Editing a minibinder against a phage head-tail connector protein

The target was the phage head-tail connector protein from Campylobacter ureolyticus.

Target sequence: MKLTKTPLKNDKLISVDEFKLWARIDNDEEDELLDELLESAINFFELKTNRVLKRAKFKAVLENEKVFFGECDEIKILSGDIEIKTEYGATCFSRSGEVSFVCGYEKVPLMIKLWIKNFALNLYENRVNDYKNDTVISYFRIKEF

Starting binder sequence: SFLLAMVARAKDPIEVIKAFFEVFQILYQMVKNGASLQDVLDTFKETKDEASEMVKDHPQAAEDIQELYEMSVKPLRHVAQ

Predicted starting complex, target first:
Amino acid sequence: MKLTKTPLKNDKLISVDEFKLWARIDNDEEDELLDELLESAINFFELKTNRVLKRAKFKAVLENEKVFFGECDEIKILSGDIEIKTEYGATCFSRSGEVSFVCGYEKVPLMIKLWIKNFALNLYENRVNDYKNDTVISYFRIKEF
Amino acid sequence: SFLLAMVARAKDPIEVIKAFFEVFQILYQMVKNGASLQDVLDTFKETKDEASEMVKDHPQAAEDIQELYEMSVKPLRHVAQ
Repeated sequence: MKLTKTPLKNDKLISVDEFKLWARIDNDEEDELLDELLESAINFFELKTNRVLKRAKFKAVLENEKVFFGECDEIKILSGDIEIKTEYGATCFSRSGEVSFVCGYEKVPLMIKLWIKNFALNLYENRVNDYKNDTVISYFRIKEF
Repeated sequence: SFLLAMVARAKDPIEVIKAFFEVFQILYQMVKNGASLQDVLDTFKETKDEASEMVKDHPQAAEDIQELYEMSVKPLRHVAQ
């Protein structure tokens, strides 16, 4: 699959100031590090759940394959015989062709934002993240069908 | 109960939200490990009511507690099958 992504929003999901309040950090000495930890937590969540958090426009080129995304809108089949199926809050694109769509949250659920802050805080404190039994990851993980 | 005490000892609205989120995660694991869904939901409602009372004078925190409660009921029911 060839995939292009064009962000529709440039706002940070969680500001460093919001994170510092959560983590009880009272200075500005590490802001760049803290921002990197937040981005790492976001990337990890997206990787493990296969969900897109920040709303973006996508163009995908499929070659006889099956791919899954979260809830999508503005879906346009540009070429080929792309098949579209939706179940359990997920969208499956299959077969061959080119499709454009929008995916990601207009407002990221609070539960996900709290998870991101806790994961980033664990990274900051050098604590182990036990993501294998993680409640939020398990709930939001896209189930393939 | 221990879970209610976790919320009740919080010193400010952010700590209330942290504690309530931790309660959800504990209750989720309890249902996953065979605890009664109804007992867990009853406990969750009690801790939500305590958390809401503690942050009643902080409108944003009150909204956050309500939102977290409403979205957490679905995962609890789901993991119970």

All structures and effects on binding described here were predicted by computer, and none was measured in a laboratory.

The first variant carried E67W and M71F, both in binder helix 4, and was predicted to bind far less strongly than the starting design. E67 had lain against target L110 and hydrogen-bonded to its backbone, while M71 had rested on target P109 and M111. The variant could not be placed reliably on the target. Bulky rings may have fitted poorly where flexible chains had been, but neither edit was tested alone. The starting design remained the running best.

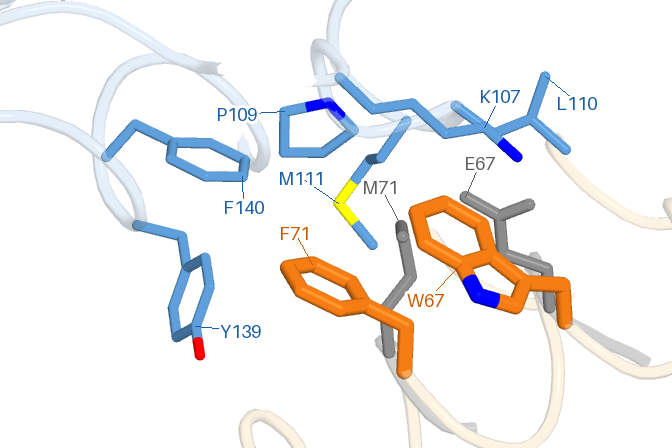
M71F and E67W, with old side chains in gray, new ones in orange, and target K107, P109, L110, M111, Y139 and F140 in blue. In every panel, a dashed line is a polar contact in that particular model; the text follows the consensus of the predictions, so the two can differ.

If F24H and E67L were made, the prediction ran, binding would be severely compromised. F24, in binder helix 2, had touched target M111 and T135, and histidine offered a more polar ring. Leucine lacked the hydrogen-bonding group that E67 had beside target L110. Either loss could have mattered, but no dependable complex emerged to distinguish them.

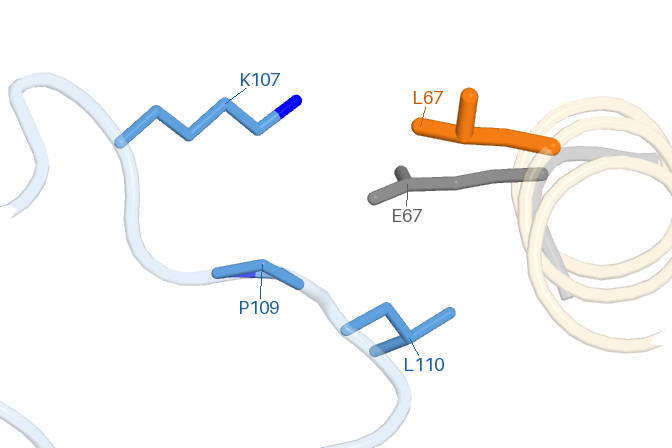
E67L near target K107, P109 and L110, with the variant laid onto the earlier design's pose.

The computed verdict on I17L with K18L was greatly reduced binding. In binder helix 2, I17 had nestled against target W22 and L114, and K18 had lain along W22 and hydrogen-bonded to its backbone. The leucines changed the branching at one position and removed an amine at the other. The binding arrangement became uncertain, leaving the cause unresolved.

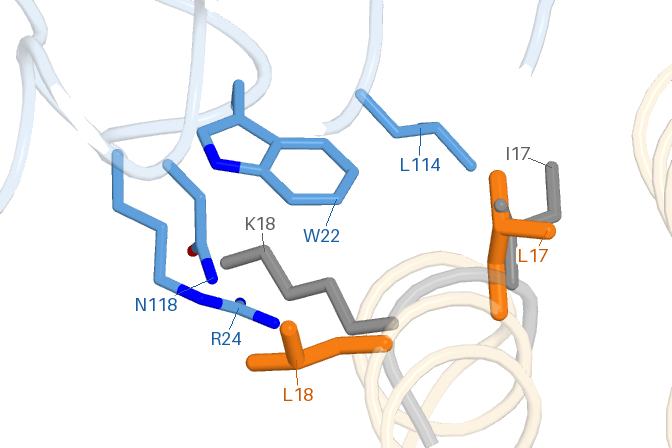
K18L and I17L with target W22, R24, L114 and N118.

In the Y28F variant, the modelled interaction with the target was weakened. This helix 2 residue leaned on target T135 both before and after, so the contacts did not explain the decline. Since only a hydroxyl was removed, the position may have preferred a side chain with a polar tip.

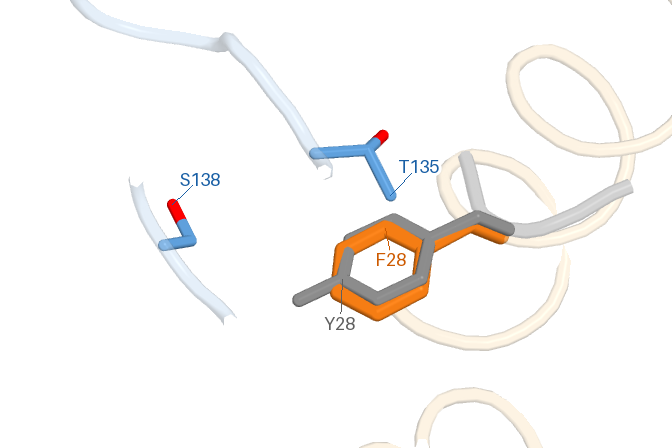
Y28F with target T135 and S138.

K18Q was predicted to give a far worse binder. Glutamine removed a positive charge close to the likewise positive target R24, which might have seemed helpful. Yet where lysine had held target W22, the variant yielded no trustworthy complex, and so no contacts from which to read a reason.

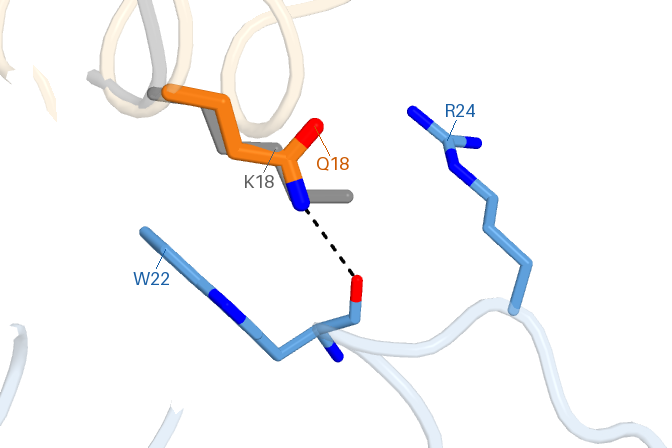
K18Q with target W22 and R24.

The binder with P75I and H78N was expected to bind far more avidly than the running best. In helix 4, P75 had touched only target Y139, whereas I75 also reached target M111. N78 settled against Y139, where H78 had made no lasting contact, and binder I14 gained contact with target R24. Isoleucine plausibly supplied more hydrophobic surface and a more regular helix than proline, although the edits were not separated. Both were carried forward in the new running best.

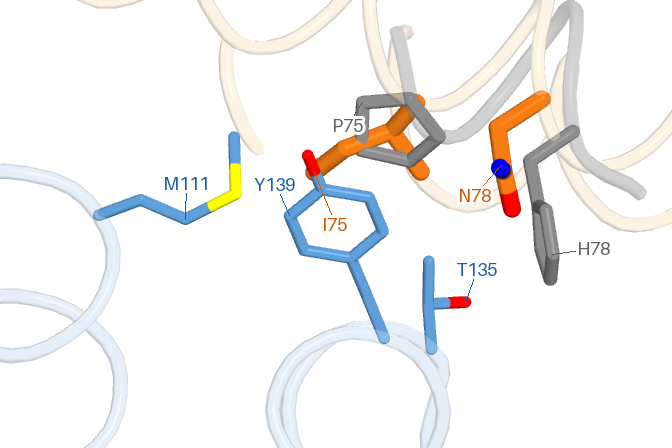
P75I and H78N with target M111, T135 and Y139.

When the variant with K18R and I75L was assessed, it was predicted to bind less strongly than the running best. R18 kept lysine's contacts with target W22, along with the like charge near target R24, and L75 still met target M111 and Y139. Elsewhere, binder M71 gained contact with Y139, but binder N78 lost it, and binder I14 left R24. These conservative edits may together have disturbed the neighboring fit.

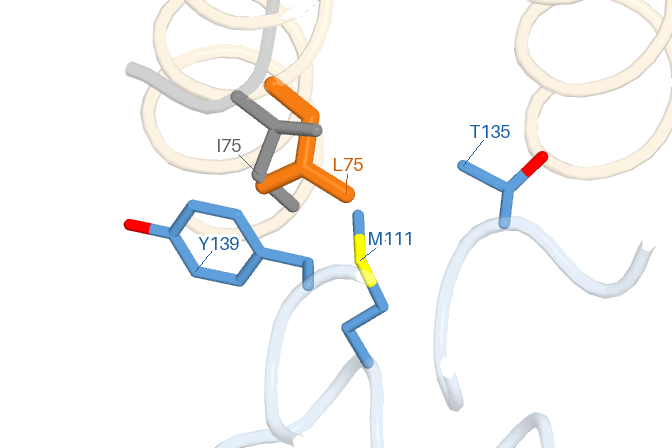
I75L with target M111, T135 and Y139.

With E15Q and F24Y in helix 2, binding would be compromised, according to the prediction. E15 had formed a salt bridge with target R24, which the neutral Q15 merely rested against. Y24 stayed on target M111 and T135 and added a hydrogen bond to T135. Binder I14 and N78 lost their respective contacts with target R24 and Y139, while binder K18 no longer lay near R24. The new bond and any eased repulsion apparently failed to offset the losses.

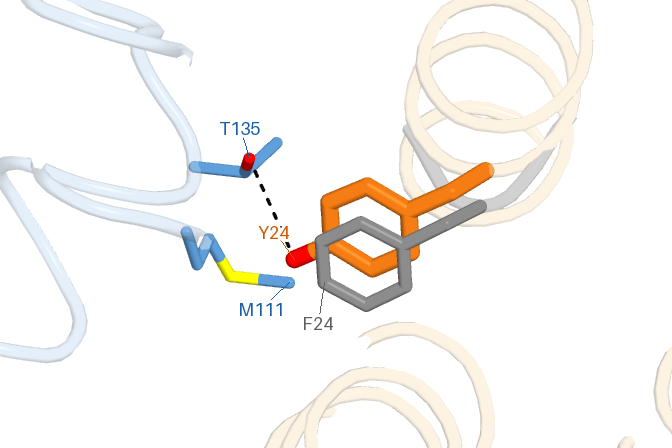
F24Y with target M111 and T135.

The verdict on F24Q was reduced predicted binding. Phenylalanine had pressed against target M111 and T135, but glutamine only grazed them, and binder I14 again parted from target R24. This single edit suggested that position 24 needed nonpolar bulk to cover the target's methionine.

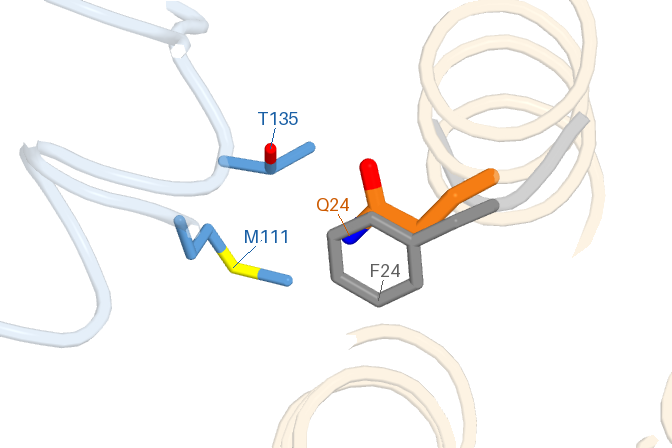
F24Q with target M111 and T135.

In the variant with D64L and M71T, the computed interaction was greatly weakened. In helix 4, D64 had touched target L110, and M71 had spanned target P109, M111 and F140. Short, branched threonine may have been unable to fill that hydrophobic patch. No reliable complex was obtained, however, and D64L could also have been responsible.

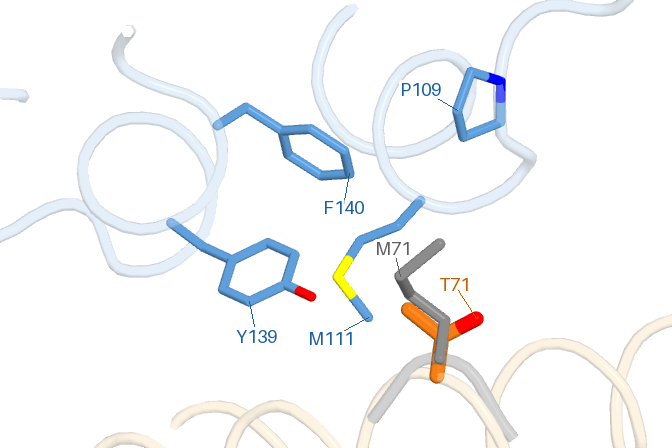
M71T with target P109, M111, Y139 and F140.

Y28Q was predicted to give a better binder. Glutamine kept tyrosine's contact with target T135 and added a hydrogen bond to it, suggesting that a flexible amide suited this polar residue better than a ring. Binder K32 gained a hydrogen bond to the backbone of target N133, binder F21 exchanged target V136 for N118, and binder F24 picked up V136. Binder I14 lost touch with target W22 and R24. This variant became the running best.

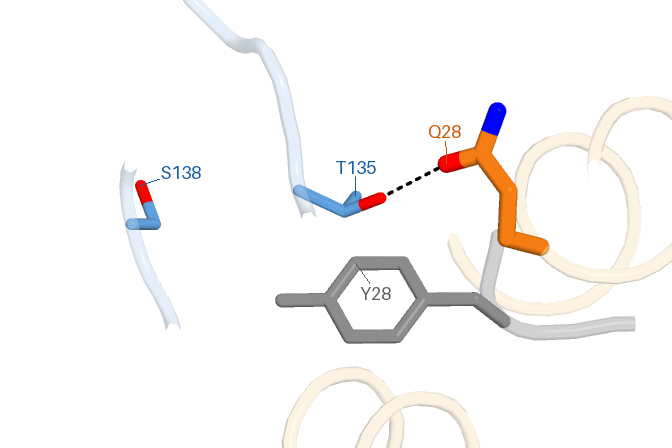
Y28Q with target T135 and S138.

The binder with S72A was expected to bind about as avidly as the running best. Serine and alanine alike only brushed target M111 from helix 4, so the hydroxyl seemed to contribute little. The edit was not kept.

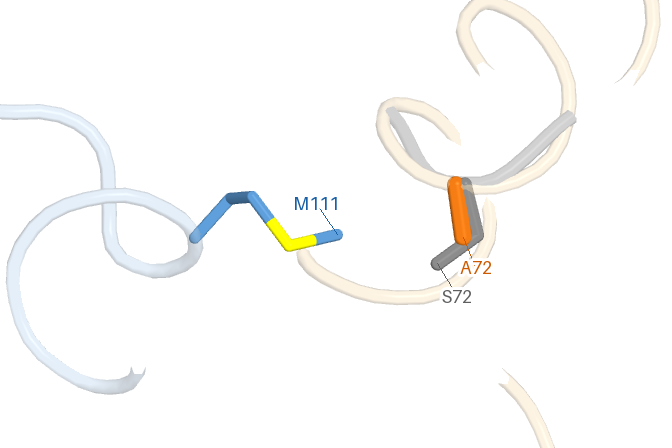
S72A with target M111.

On assessment, the F21H variant was predicted to bind about as strongly as the running best. F21, in helix 2, had contacted target M111, L114 and N118. Histidine stayed on L114, gave up M111 and hydrogen-bonded to N118. The polar bond may have repaid the lost hydrophobic contact, but the edit was not adopted.

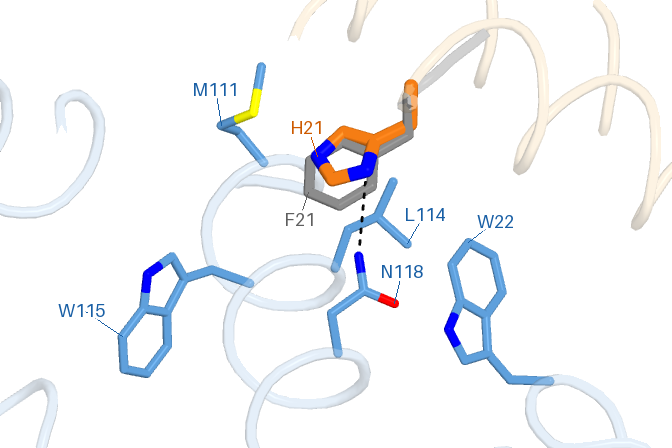
F21H with target W22, M111, L114, W115 and N118.

If K18Q and Q28F were combined, modelled binding would be severely compromised. Q18 retained lysine's contacts with target W22, whereas F28 lay on target T135 without a hydrogen bond. Binder K32 lost its bond to target N133, and binder I14, F21 and F24 largely reverted to the contacts they had before Y28Q. This pointed toward position 28, although the pair could not establish it.

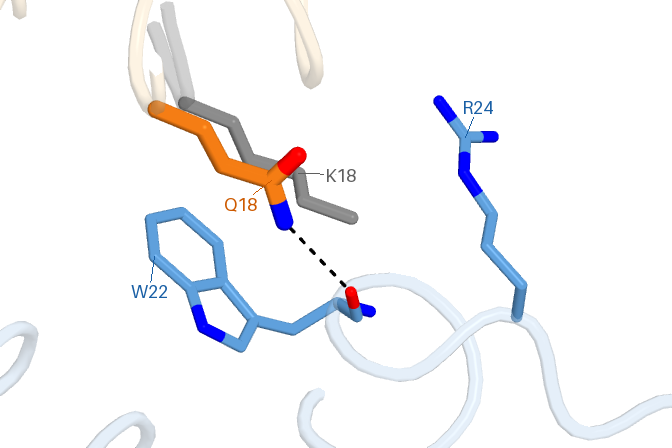
K18Q with target W22 and R24.

The computed verdict on K18Q with F21H was essentially unchanged binding, and the running best stood. Q18 again lay against target W22 and bonded to its backbone, while H21 touched target L114 and bonded to target N118. Tolerance of K18Q here made Q28F the likelier cause of the preceding loss. Its earlier cost in the starting design suggested a dependence on the rest of the binder, which the contacts did not explain.

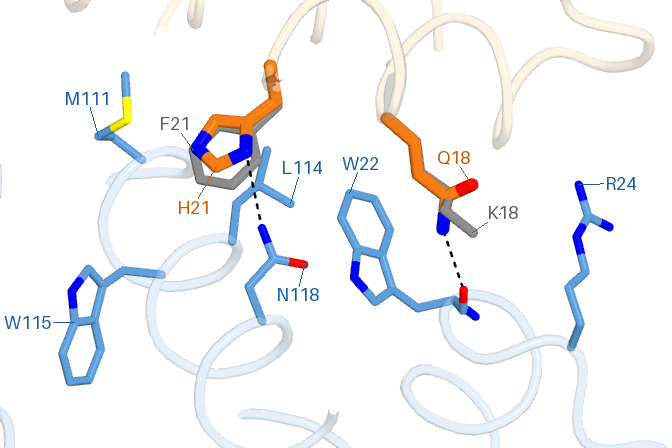
F21H and K18Q with target W22, R24, M111, L114, W115 and N118.

In the variant with F21H and F24Q, the predicted interaction was greatly weakened. H21 retained only target L114, with no bond to target N118. Q24 lost target V136 and scarcely reached target M111, and binder K32 and I75 came away from target T135. Both phenylalanines had covered M111, so histidine at position 21 may have been tolerable only while F24 remained.

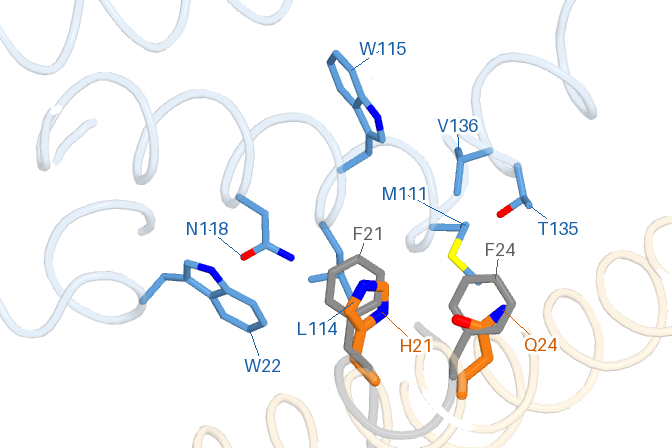
F21H and F24Q with target W22, M111, L114, W115, N118, T135 and V136.

F21H with S72A was predicted to be a roughly neutral change. H21 once more traded contact with target M111 for a hydrogen bond to target N118, and A72, like serine, hardly met M111. Two individually neutral edits thus stayed neutral together, and neither was carried forward.

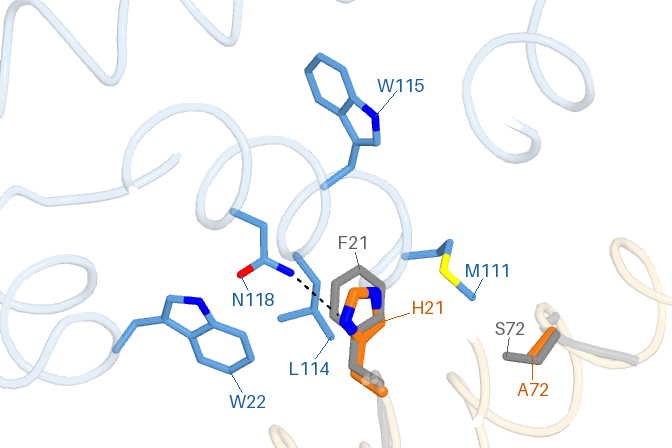
F21H and S72A with target W22, M111, L114, W115 and N118.

The binder with I14L and K74P was expected to bind less avidly than the running best. In helix 2, L14 kept isoleucine's contact with target L21 and added target W22, while P74 touched target Y139 as lysine had. These contacts did not account for the decline. Proline, which lacks a backbone amide hydrogen, may have distorted helix 4, but its effect was not isolated.

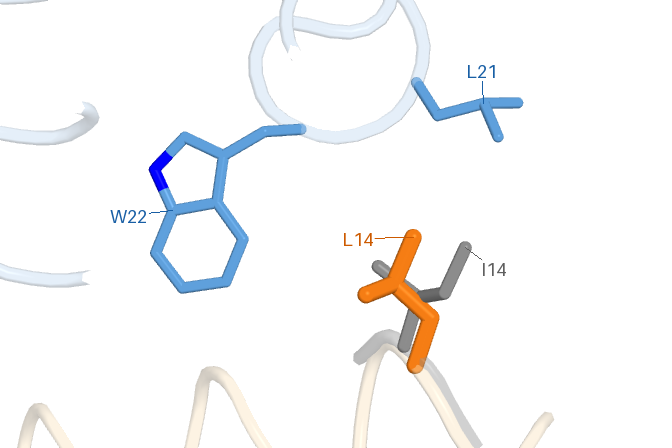
I14L with target L21 and W22.

The variant with Q28D and E67P was assessed and predicted to bind less strongly than the running best. D28 preserved the contact and hydrogen bond with target T135, but P67 lost glutamate's hold on target L110. Binder I17 gained contact with target L114, and binder K32 switched from resting on T135 to hydrogen-bonding with it. Losing the L110 contact and placing proline within helix 4 offered a plausible explanation, although aspartate's charge and shorter reach could have contributed.

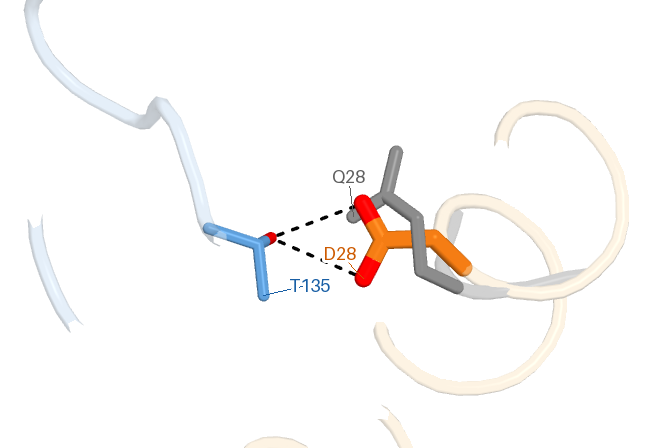
Q28D with target T135.

The best design overall carried Y28Q, P75I and H78N. Its interface was modelled with confidence, and its predicted binding was far better than that of the starting design.

Final binder sequence: SFLLAMVARAKDPIEVIKAFFEVFQILQQMVKNGASLQDVLDTFKETKDEASEMVKDHPQAAEDIQELYEMSVKILRNVAQ

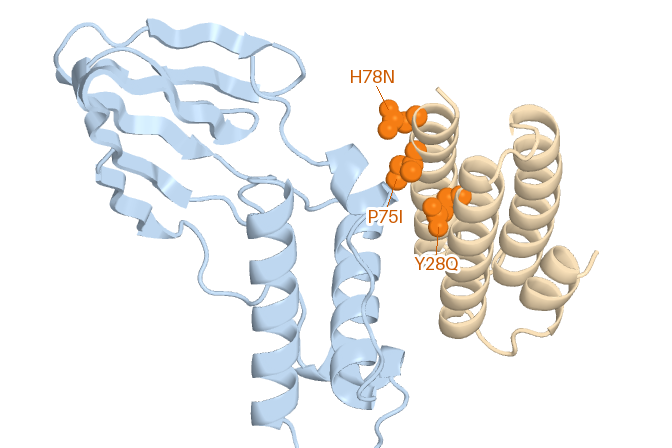
The whole final complex, with the target in pale blue, the binder in pale orange and the side chains that differ from the start as orange spheres.

The predictions favored a binder that covered the target's hydrophobic L110, M111, L114, Y139 and F140 with nonpolar side chains: F21 and F24 from helix 2, and L68, M71 and I75 from helix 4. The largest gain came jointly from I75 and N78, both against target Y139. Position 24 did best with phenylalanine, position 21 also accepted histidine when it could bond to target N118, and position 72 took serine or alanine equally.

Around this core, the favored design used polar side chains. A neutral amide at binder position 28 bonded to target T135, binder E15 paired with target R24, and binder K18, K32 and E67 bonded to the target backbone at W22, N133 and L110, respectively. The predictions argued against phenylalanine at binder position 28, glutamine at 24, and polar replacements at 21 and 24 together, while glutamine at 18 was tolerated only in the improved binder. On the weaker evidence of paired edits, they also discouraged removing the charge at 15, replacing E67 or M71, and putting proline into helix 4.